Q: The target is a bacterial ATP-cone domain-containing protein: MQAKLVNKVVIKRNGHVVDWDSFRIQTAVFKAAINGKYKDKPLHANMIANNVTKVVEKVIAELSFEKIEIETIQNQVIKQLNDFDKDVARDFLAYKTKQNIEQRH

The starting antibody Fv, numbered sequentially along each chain, is: VH: QITLKESGPTLVKPTQTLTLTCSFSGFSLSKSGLAVGWIRQPPGKALEWLALIFASDETSHTTSLKTRLTISKDTSKNQVVLTMTNMDPVDTATYYCARGQLSRGHIDLTFDIWGQGTTVTVSS VL: ELVLTQPPSVSAAPGQKVTISCSGSSSNFRRGYVSWYQQLPGTAPKLLIYDNSKRPSGIPDRFSGSKSGTSATLGITGLQTGDEADYYCGTFDFRKFQVVFGGGTELTVL

The two are predicted to dock like this:
């Protein structure tokens, strides 16, 4: 059971605390896949998103800490994507970088 | 103008296989995120989604009918075909095909254009 | 299994406002998006609302949608007798890549 995830919270870069929501990970990975290498294969993009999310959930659930910094989650996502598909990992990192630049304006 | 039209037999006998064709015009099933789906509606009852196919040939089916349904497409003819095996009187319904579009900003699929439907009766 | 629940019927007088609810049975619904379809008597369904609250071109703004947690709502203001129809909510189960419809709501305008 994912009981340990129920008690986890995420600390964002601005210090705000939000509840754990695996859907945020799943959506971000799906967008990286569907907007890049798998733009014509939505079910394959979904498979990558589901598999990466499941591994990240397992890794985070095994941590003793209840308060998880967003950077820890993002680094684990990148790690799992690199093991699974390096092109999606590159697109995921590029997407996050573009998002940060657009927010500065 | 975008249109879809369902065609096929209006009467089938129990145990027979139903084959329905969705012929569409005004778009090609070639753009990423576009899909065609099949939805049925028994007389006086609710809509029931059956299956969909993406431009990529990837498919999805409702779980309860997965073993009875096959969906395929012929892009050159602008057609999508649904096959449903082992028909039973409870499968009597109006069958619709519809164009689906996967949202770019969300993971969501909606049916924005529908055919007028074809009624299939399953009776001895 | 994701199930969408709607009231079987609602009614209101011409010119009034009505709301139609749609509630989901799973955590996937809380994270998902809702669409609404109108089915006039003897016709095919027509998309009214997508992405919880957006209207396709040609749908008047007296049709509105919202979603909060496990519930979504279709609002119709300035009711007309031509609004008598069945209304269906729909959602997409991202994990299964499947579409789910609610049981439908019959709107009567009297």
């Amino acid at each position: 059971m994912q009981a340990k995830l129920v008690n986890k919270v995420v600390i964002k870069r601005n210090g705000h605390v939000v509840d754990w929501d695996s859907f945020r990970i799943q959506t971000a990975v799906f967008k990286a896949a569907i907007n890049g290498k798998y733009k014509d294969k939505p079910l394959h993009a979904n498979m990558i998103a589901n598999n990466v999310t499941k591994v990240v959930e397992k890794v985070i659930a095994e941590l003793s800490f209840e308060k998880i910094e967003i950077e820890t989650i993002q680094n684990q996502v990148i790690k799992q994507l690199n093991d699974f598909d390096k092109d999606v990992a590159r697109d995921f990192l590029a997407y996050k970088t573009k998002q940060n630049i657009e927010q500065r304006h | 103008q975008i249109t879809l039209k369902e065609s096929g037999p209006t009467l089938v006998k129990p145990t027979q296989t139903l084959t329905l064709t969705c012929s569409f015009s005004g778009f090609s099933l070639s753009k990423s995120g576009l899909a065609v789906g099949w939805i049925r509606q028994p007389p006086g009852k609710a809509l029931e989604w059956l299956a969909l196919i993406f431009a990529s040939d990837e498919t999805s089916h409702t779980t309860s009918l997965k073993t009875r349904l096959t969906i395929s497409k012929d892009t050159s003819k602008n057609q999508v075909v649904l096959t449903m095996t082992n028909m039973d009187p409870v499968d009597t319904a109006t069958y619709y095909c519809a164009r689906g579009q996967l949202s770019r900003g969300h993971i969501d699929l909606t049916f924005d254009i529908w055919g007028q439907g074809t009624t299939v009766t399953v009776s001895s | 299994e994701l199930v969408l629940t709607q009231p079987p019927s609602v009614s209101a007088a011409p010119g009034q406002k009505v709301t139609i609810s749609c509630s989901g049975s799973s955590s996937n619904f809380r994270r998902g998006y809702v669409s609404w379809y109108q089915q006039l008597p003897g016709t095919a369904p027509k998309l009214l609302i997508y992405d919880n609250s957006k209207r396709p071109s040609g749908i008047p703004d007296r049709f509105s949608g919202s979603k909060s947690g496990t519930s979504a709502t279709l609002g119709i203001t300035g009711l007309q007798t031509g609004d008598e129809a069945d209304y269906y909510c729909g959602t997409f189960d991202f994990r299964k890549f499947q579409v789910v419809f609610g049981g439908g709501t019959e709107l009567t305008v009297l």

A: Every structure here is predicted, and every outcome comes from comparing computed interfaces, not from measurement.

Q: What happens in the first round, with VH Ser32 to Tyr and VL Arg95 to Tyr?

A: The pair underperforms in silico, so the starting design remains the baseline. VH Ser32 originally hydrogen-bonds to the backbone of target Lys39, and VL Arg95 to target Gln26. The variant cannot be placed reliably, leaving its contacts unknown.

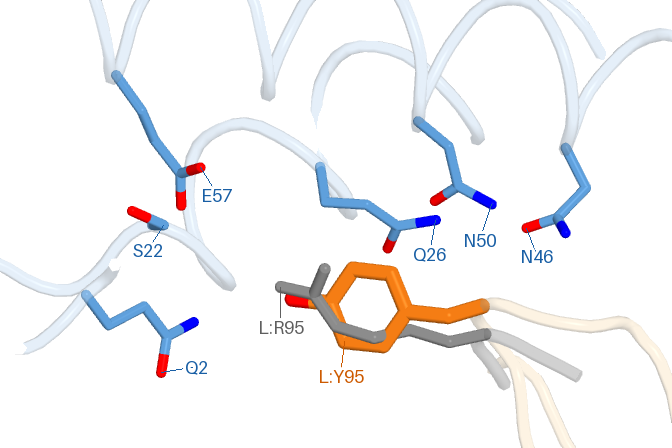
VL Arg95 to Tyr near target Gln26 and Asn46, with the old side chain gray, the new orange and target residues blue. Each close-up shows one of several predicted models, with close polar atoms joined by dashes; the discussion ignores those that don't recur across predictions.

Q: What about VL Arg31 to Phe?

A: It comes out about level and is not kept. Arginine forms a salt bridge with target Asp21 and rests against Phe23; phenylalanine contacts both, plus Arg24. Added packing may offset the lost charge pair.

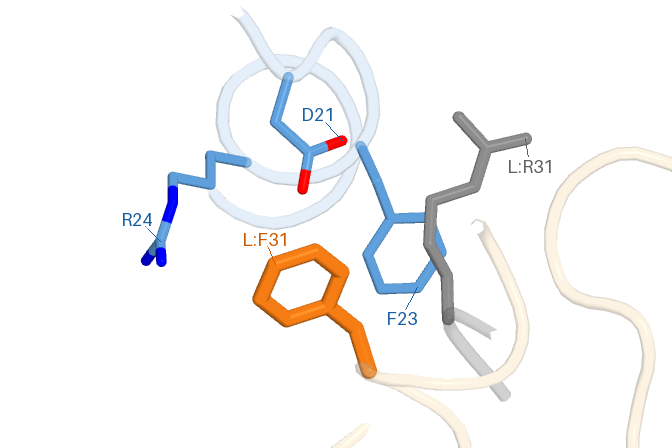
VL Arg31 to Phe beside target Asp21, Phe23 and Arg24.

Q: And VH Glu58 to Met with VL Phe94 to Leu?

A: That is a predicted loss. VH Glu58 hydrogen-bonds to the target backbone at Leu43 and His44, while VL Phe94 lies against target Phe23 and Gln26. Methionine would replace those bonds poorly, but without a dependable model neither substitution can be blamed.

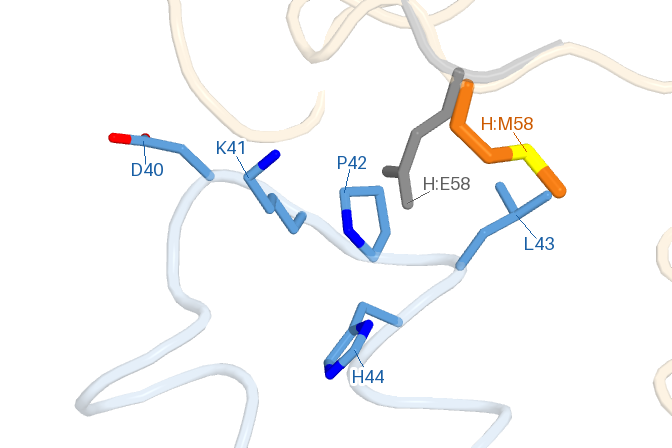
VH Glu58 to Met, overlaid on the earlier pose, near target Leu43 and His44.

Q: How do VH Ser32 to Arg and VH Leu102 to Val fare?

A: They underperform in silico. The long arginine might disrupt serine's bond to target Lys39, and valine might fall short of target Pro42, which leucine touches. The variant's placement is too uncertain to tell.

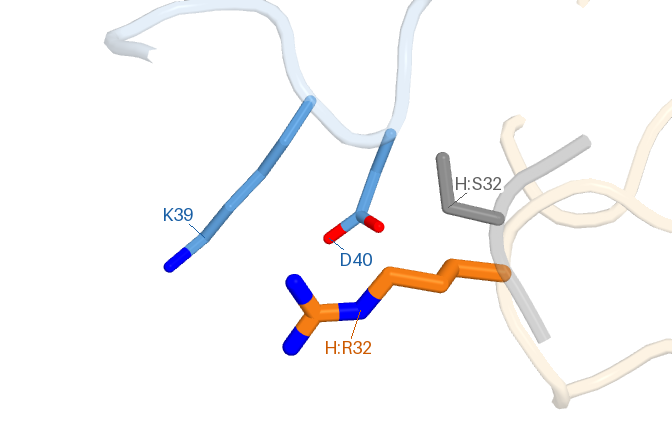
VH Ser32 to Arg beside target Lys39 and Asp40.

Q: What of VH Ser56 to Thr, VL Phe94 to Leu and VL Phe97 to Tyr?

A: The result is a predicted loss, again without a trustworthy structure. In the baseline, VH Ser56 grazes target Asp40 and Pro42, and VL Phe97 nestles among target Phe30, Pro42, Leu43 and Asn46. A hydroxyl may suit that largely nonpolar patch poorly, though no substitution is isolated.

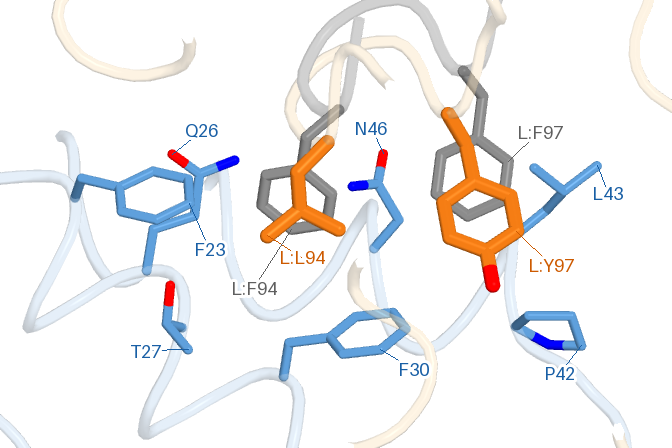
VL Phe94 to Leu and Phe97 to Tyr among target Phe23, Phe30 and Leu43.

Q: Next, VH Gly105 to Tyr, VL Arg31 to Tyr and VL Arg95 to Lys?

A: The prediction hardly moves, and the baseline stays. VH Tyr105, like glycine, only brushes target Lys31. VL Tyr31 replaces the salt bridge to target Asp21 with a hydrogen bond. VL Lys95 leaves target Gln26 and bonds through its own backbone to Asn46.

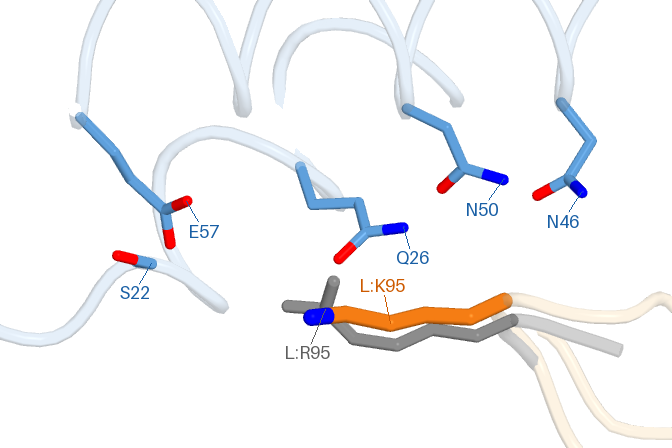
VL Arg95 to Lys near target Gln26, Asn46 and Asn50.

Q: And VL Arg31 to Ile with VL Arg95 to His?

A: This is roughly a tie, so neither carries forward. VL Ile31 scarcely reaches target Asp21 and Phe23, but VL His95 keeps the bond to target Gln26 and adds contacts with Phe23 and Asn46. These may compensate, along with new packing of VH Arg104 against target Ile34 and Asn35.

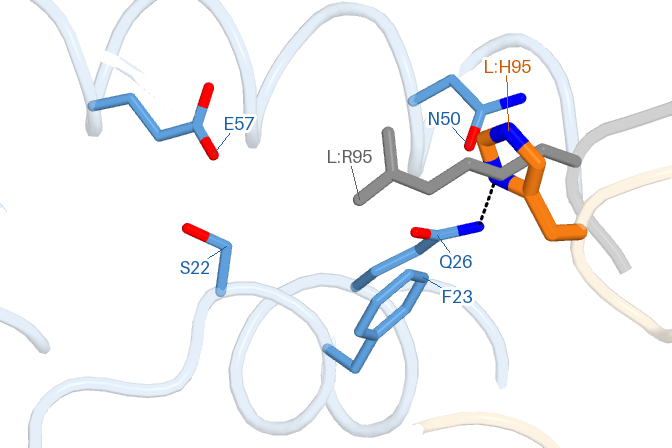
VL Arg95 to His near target Phe23 and Gln26.

Q: What does VL Phe94 to Leu do alone?

A: It brings a large predicted gain and becomes the baseline. Leucine keeps the contacts with target Phe23 and Gln26 and the main-chain bond to Asn46, while adding Thr27 and Phe30. A branched side chain seems to fit this helical surface better than a flat ring. The earlier losses involving this leucine therefore probably reflect its accompanying substitutions.

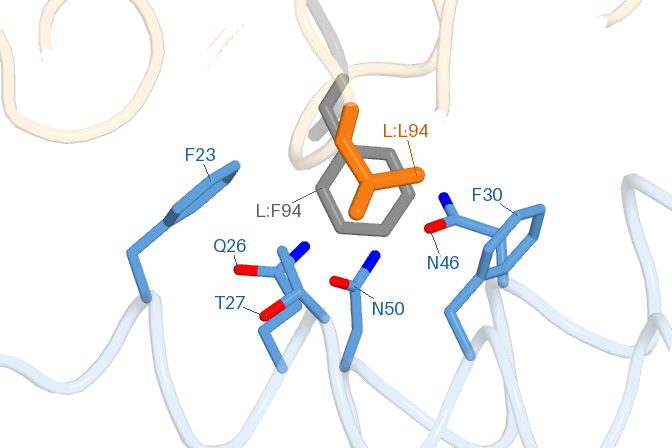
VL Phe94 to Leu among target Phe23, Gln26, Thr27 and Phe30.

Q: How about VH Ser32 to Ala with VH Gly105 to Glu?

A: Together they outperform the baseline in silico, and both are kept. VH Ala32 gives up the bond to target Lys39 but still touches Asp40. VH Glu105 bonds through its backbone to target Lys31. Its negative charge may also suit that lysine, but no salt bridge appears, and the credit cannot be divided.

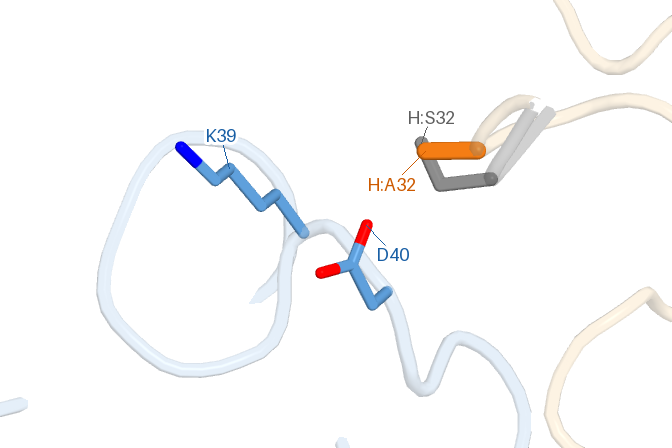
VH Ser32 to Ala beside target Lys39 and Asp40.

Q: What follows from VL Arg31 to His?

A: A predicted loss follows. Histidine trades the salt bridge with target Asp21 for a hydrogen bond, although tyrosine did likewise in a level round. The cost may lie elsewhere: VL Ser27 loses its bond to target Asp21, VL Arg95 its bond to target Asn46, and VH Phe54 its contact with target Leu43.

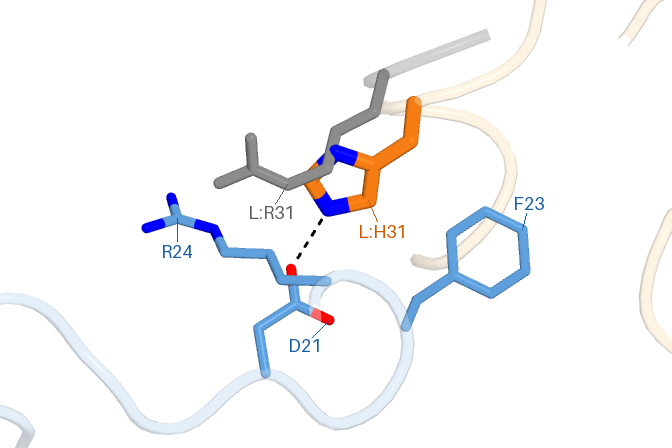
VL Arg31 to His beside target Asp21, Phe23 and Arg24.

Q: And VH Ile107 to Gln with VL Phe97 to Trp?

A: This variant underperforms badly in silico. VH Ile107 lies against target Thr27, Phe30 and Lys31; glutamine retains only Phe30 of these, while bonding to Gln26. VL Trp97 keeps phenylalanine's neighbors, but VL Ser27 and Asn28 lose contacts with target Asp21 and Phe23. Either added polarity or added bulk could be responsible.

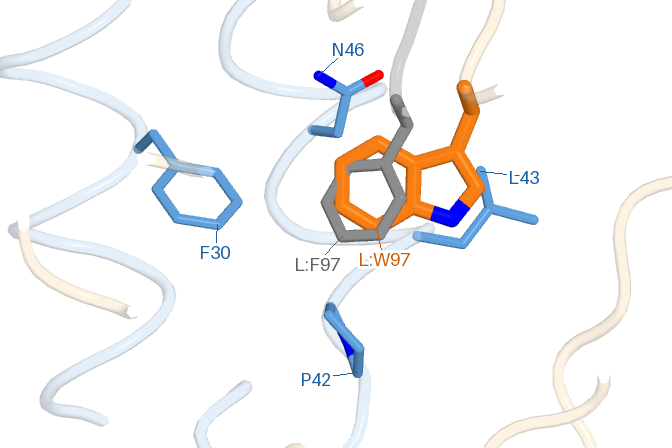
VL Phe97 to Trp among target Phe30, Pro42, Leu43 and Asn46.

Q: What about VH Ile107 to Val, VL Arg95 to Lys and VL Val99 to Ile?

A: The trio yields a predicted gain and joins the baseline. VH Val107 holds target Phe30 and Lys31 but drops Thr27, as does VL Leu94. VL Lys95 retains only a backbone bond to target Asn50, and VL position 99 makes no consistent contact before or after. These contacts do not explain the gain.

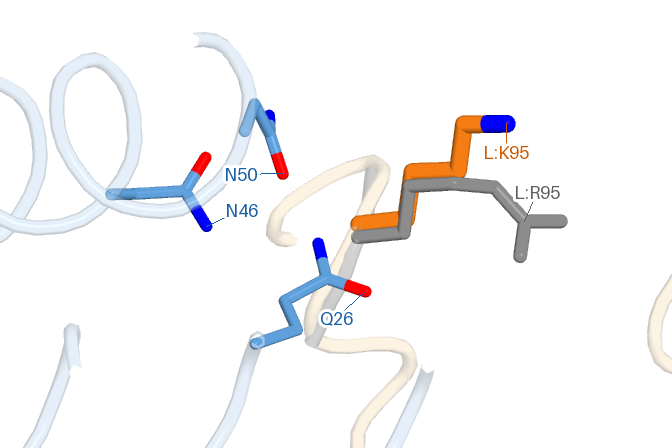
VL Arg95 to Lys near target Gln26, Asn46 and Asn50.

Q: How do VH Ser60 to Thr and VL Leu94 to Tyr compare?

A: They produce a large predicted loss. VH position 60 only skims target Leu43 either way. VL Tyr94 misses target Phe30, as phenylalanine did, and VH Val107 loses target Lys31. The ring is the likelier cause, though it is not tested alone.

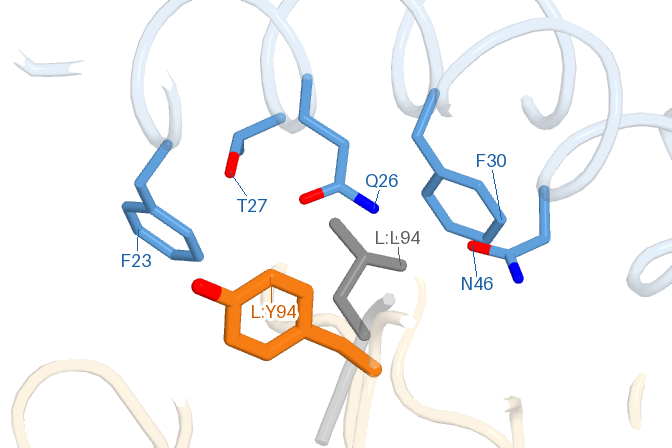
VL Leu94 to Tyr among target Phe23, Gln26 and Phe30.

Q: And VL Arg31 to Tyr with VL Leu94 to Ile?

A: In silico, they underperform by a wide margin. VL Tyr31 bonds to target Arg24 but gives up Phe23 and the Asp21 salt bridge. VL Ile94 loses target Gln26 and its backbone bond to Asn46. Since VL Tyr31 appeared in a level round, isoleucine's branching next to the backbone is the stronger suspect.

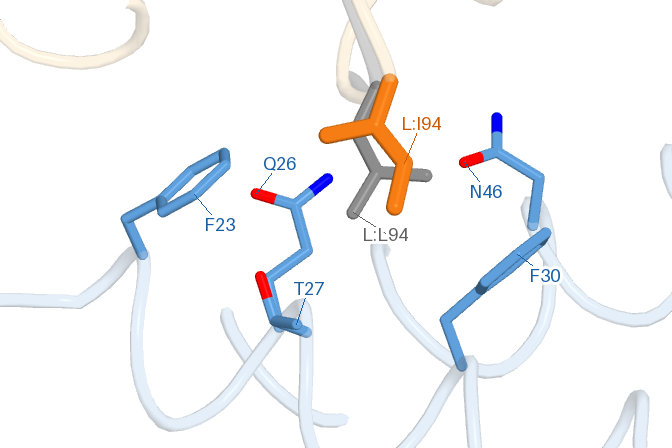
VL Leu94 to Ile among target Phe23, Gln26, Phe30 and Asn46.

Q: What comes of VH Arg104 to Val with VL Lys95 to Tyr?

A: The round ends in a predicted loss. VH Val104 keeps target Ile34 but not Asn35, and VH Leu102 slips off target Ile34. VL Tyr95 adds contacts with target Phe23 and Gln26, so extra contacts at one position need not improve the whole.

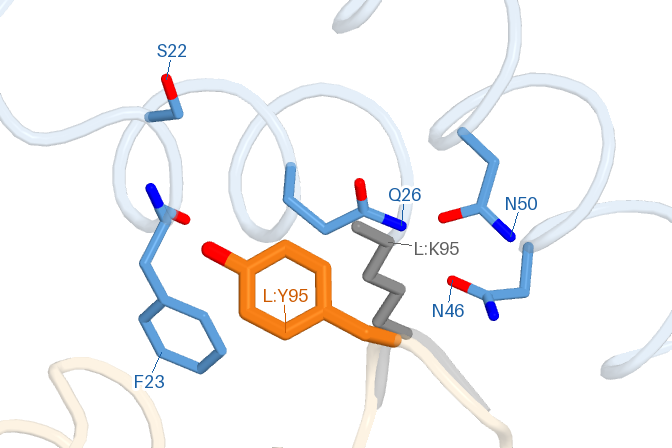
VL Lys95 to Tyr near target Phe23, Gln26 and Asn50.

Q: And VH Arg104 to Tyr?

A: It is essentially neutral and is not adopted. Tyrosine stays on target Ile34 and exchanges Asn35 for Lys39, bonding to that lysine's backbone. This may balance VH Leu102 again losing target Ile34.

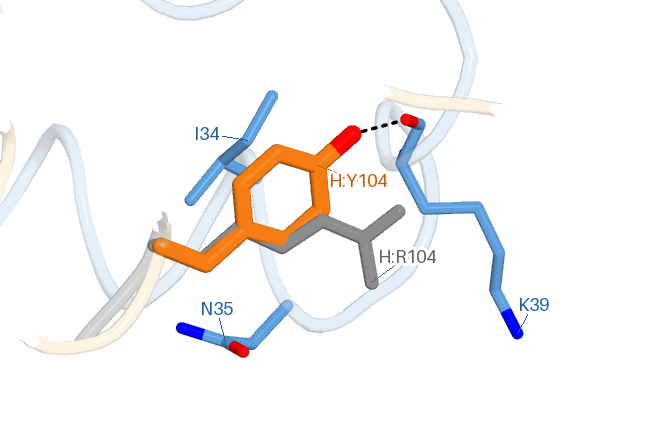
VH Arg104 to Tyr beside target Ile34, Asn35 and Lys39.

Q: Which design is best overall?

A: The baseline from round twelve, which far outperforms the start in silico and has a confidently modelled interface. It carries VH Ser32 to Ala, Gly105 to Glu and Ile107 to Val, plus VL Phe94 to Leu, Arg95 to Lys and Val99 to Ile.

Its sequence is: VH: QITLKESGPTLVKPTQTLTLTCSFSGFSLSKAGLAVGWIRQPPGKALEWLALIFASDETSHTTSLKTRLTISKDTSKNQVVLTMTNMDPVDTATYYCARGQLSREHVDLTFDIWGQGTTVTVSS VL: ELVLTQPPSVSAAPGQKVTISCSGSSSNFRRGYVSWYQQLPGTAPKLLIYDNSKRPSGIPDRFSGSKSGTSATLGITGLQTGDEADYYCGTFDLKKFQIVFGGGTELTVL

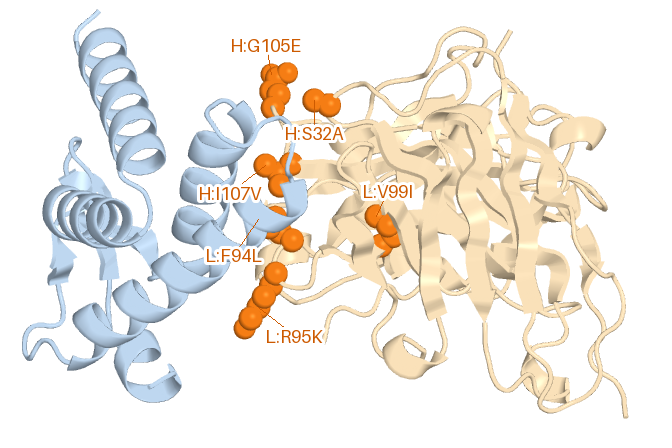
The final complex, with the target pale blue, the binder pale orange and substituted side chains as orange spheres.

Q: What does this target want from a binder?

A: The predictions most clearly favor leucine at VL 94, against target Phe23, Gln26 and Phe30. They also favor nonpolar packing of moderate size nearby: VL Phe97 and VH Val107 on target Phe30, and VH Phe54 and Leu102 on target Pro42.

Around that core, the favored design keeps VH Glu58 bonded to the target backbone at Leu43 and His44, a small residue at VH 32, glutamate at VH 105 and a large side chain at VH 104. VL Arg31 pairs with target Asp21, though phenylalanine does about as well there.

The predictions disfavor aromatic rings at VL 94 and histidine at VL 31. On the weaker evidence of combined substitutions, they also argue against isoleucine at VL 94, larger rings at VL 97, glutamine at VH 107, methionine at VH 58 and bulk at VH 32.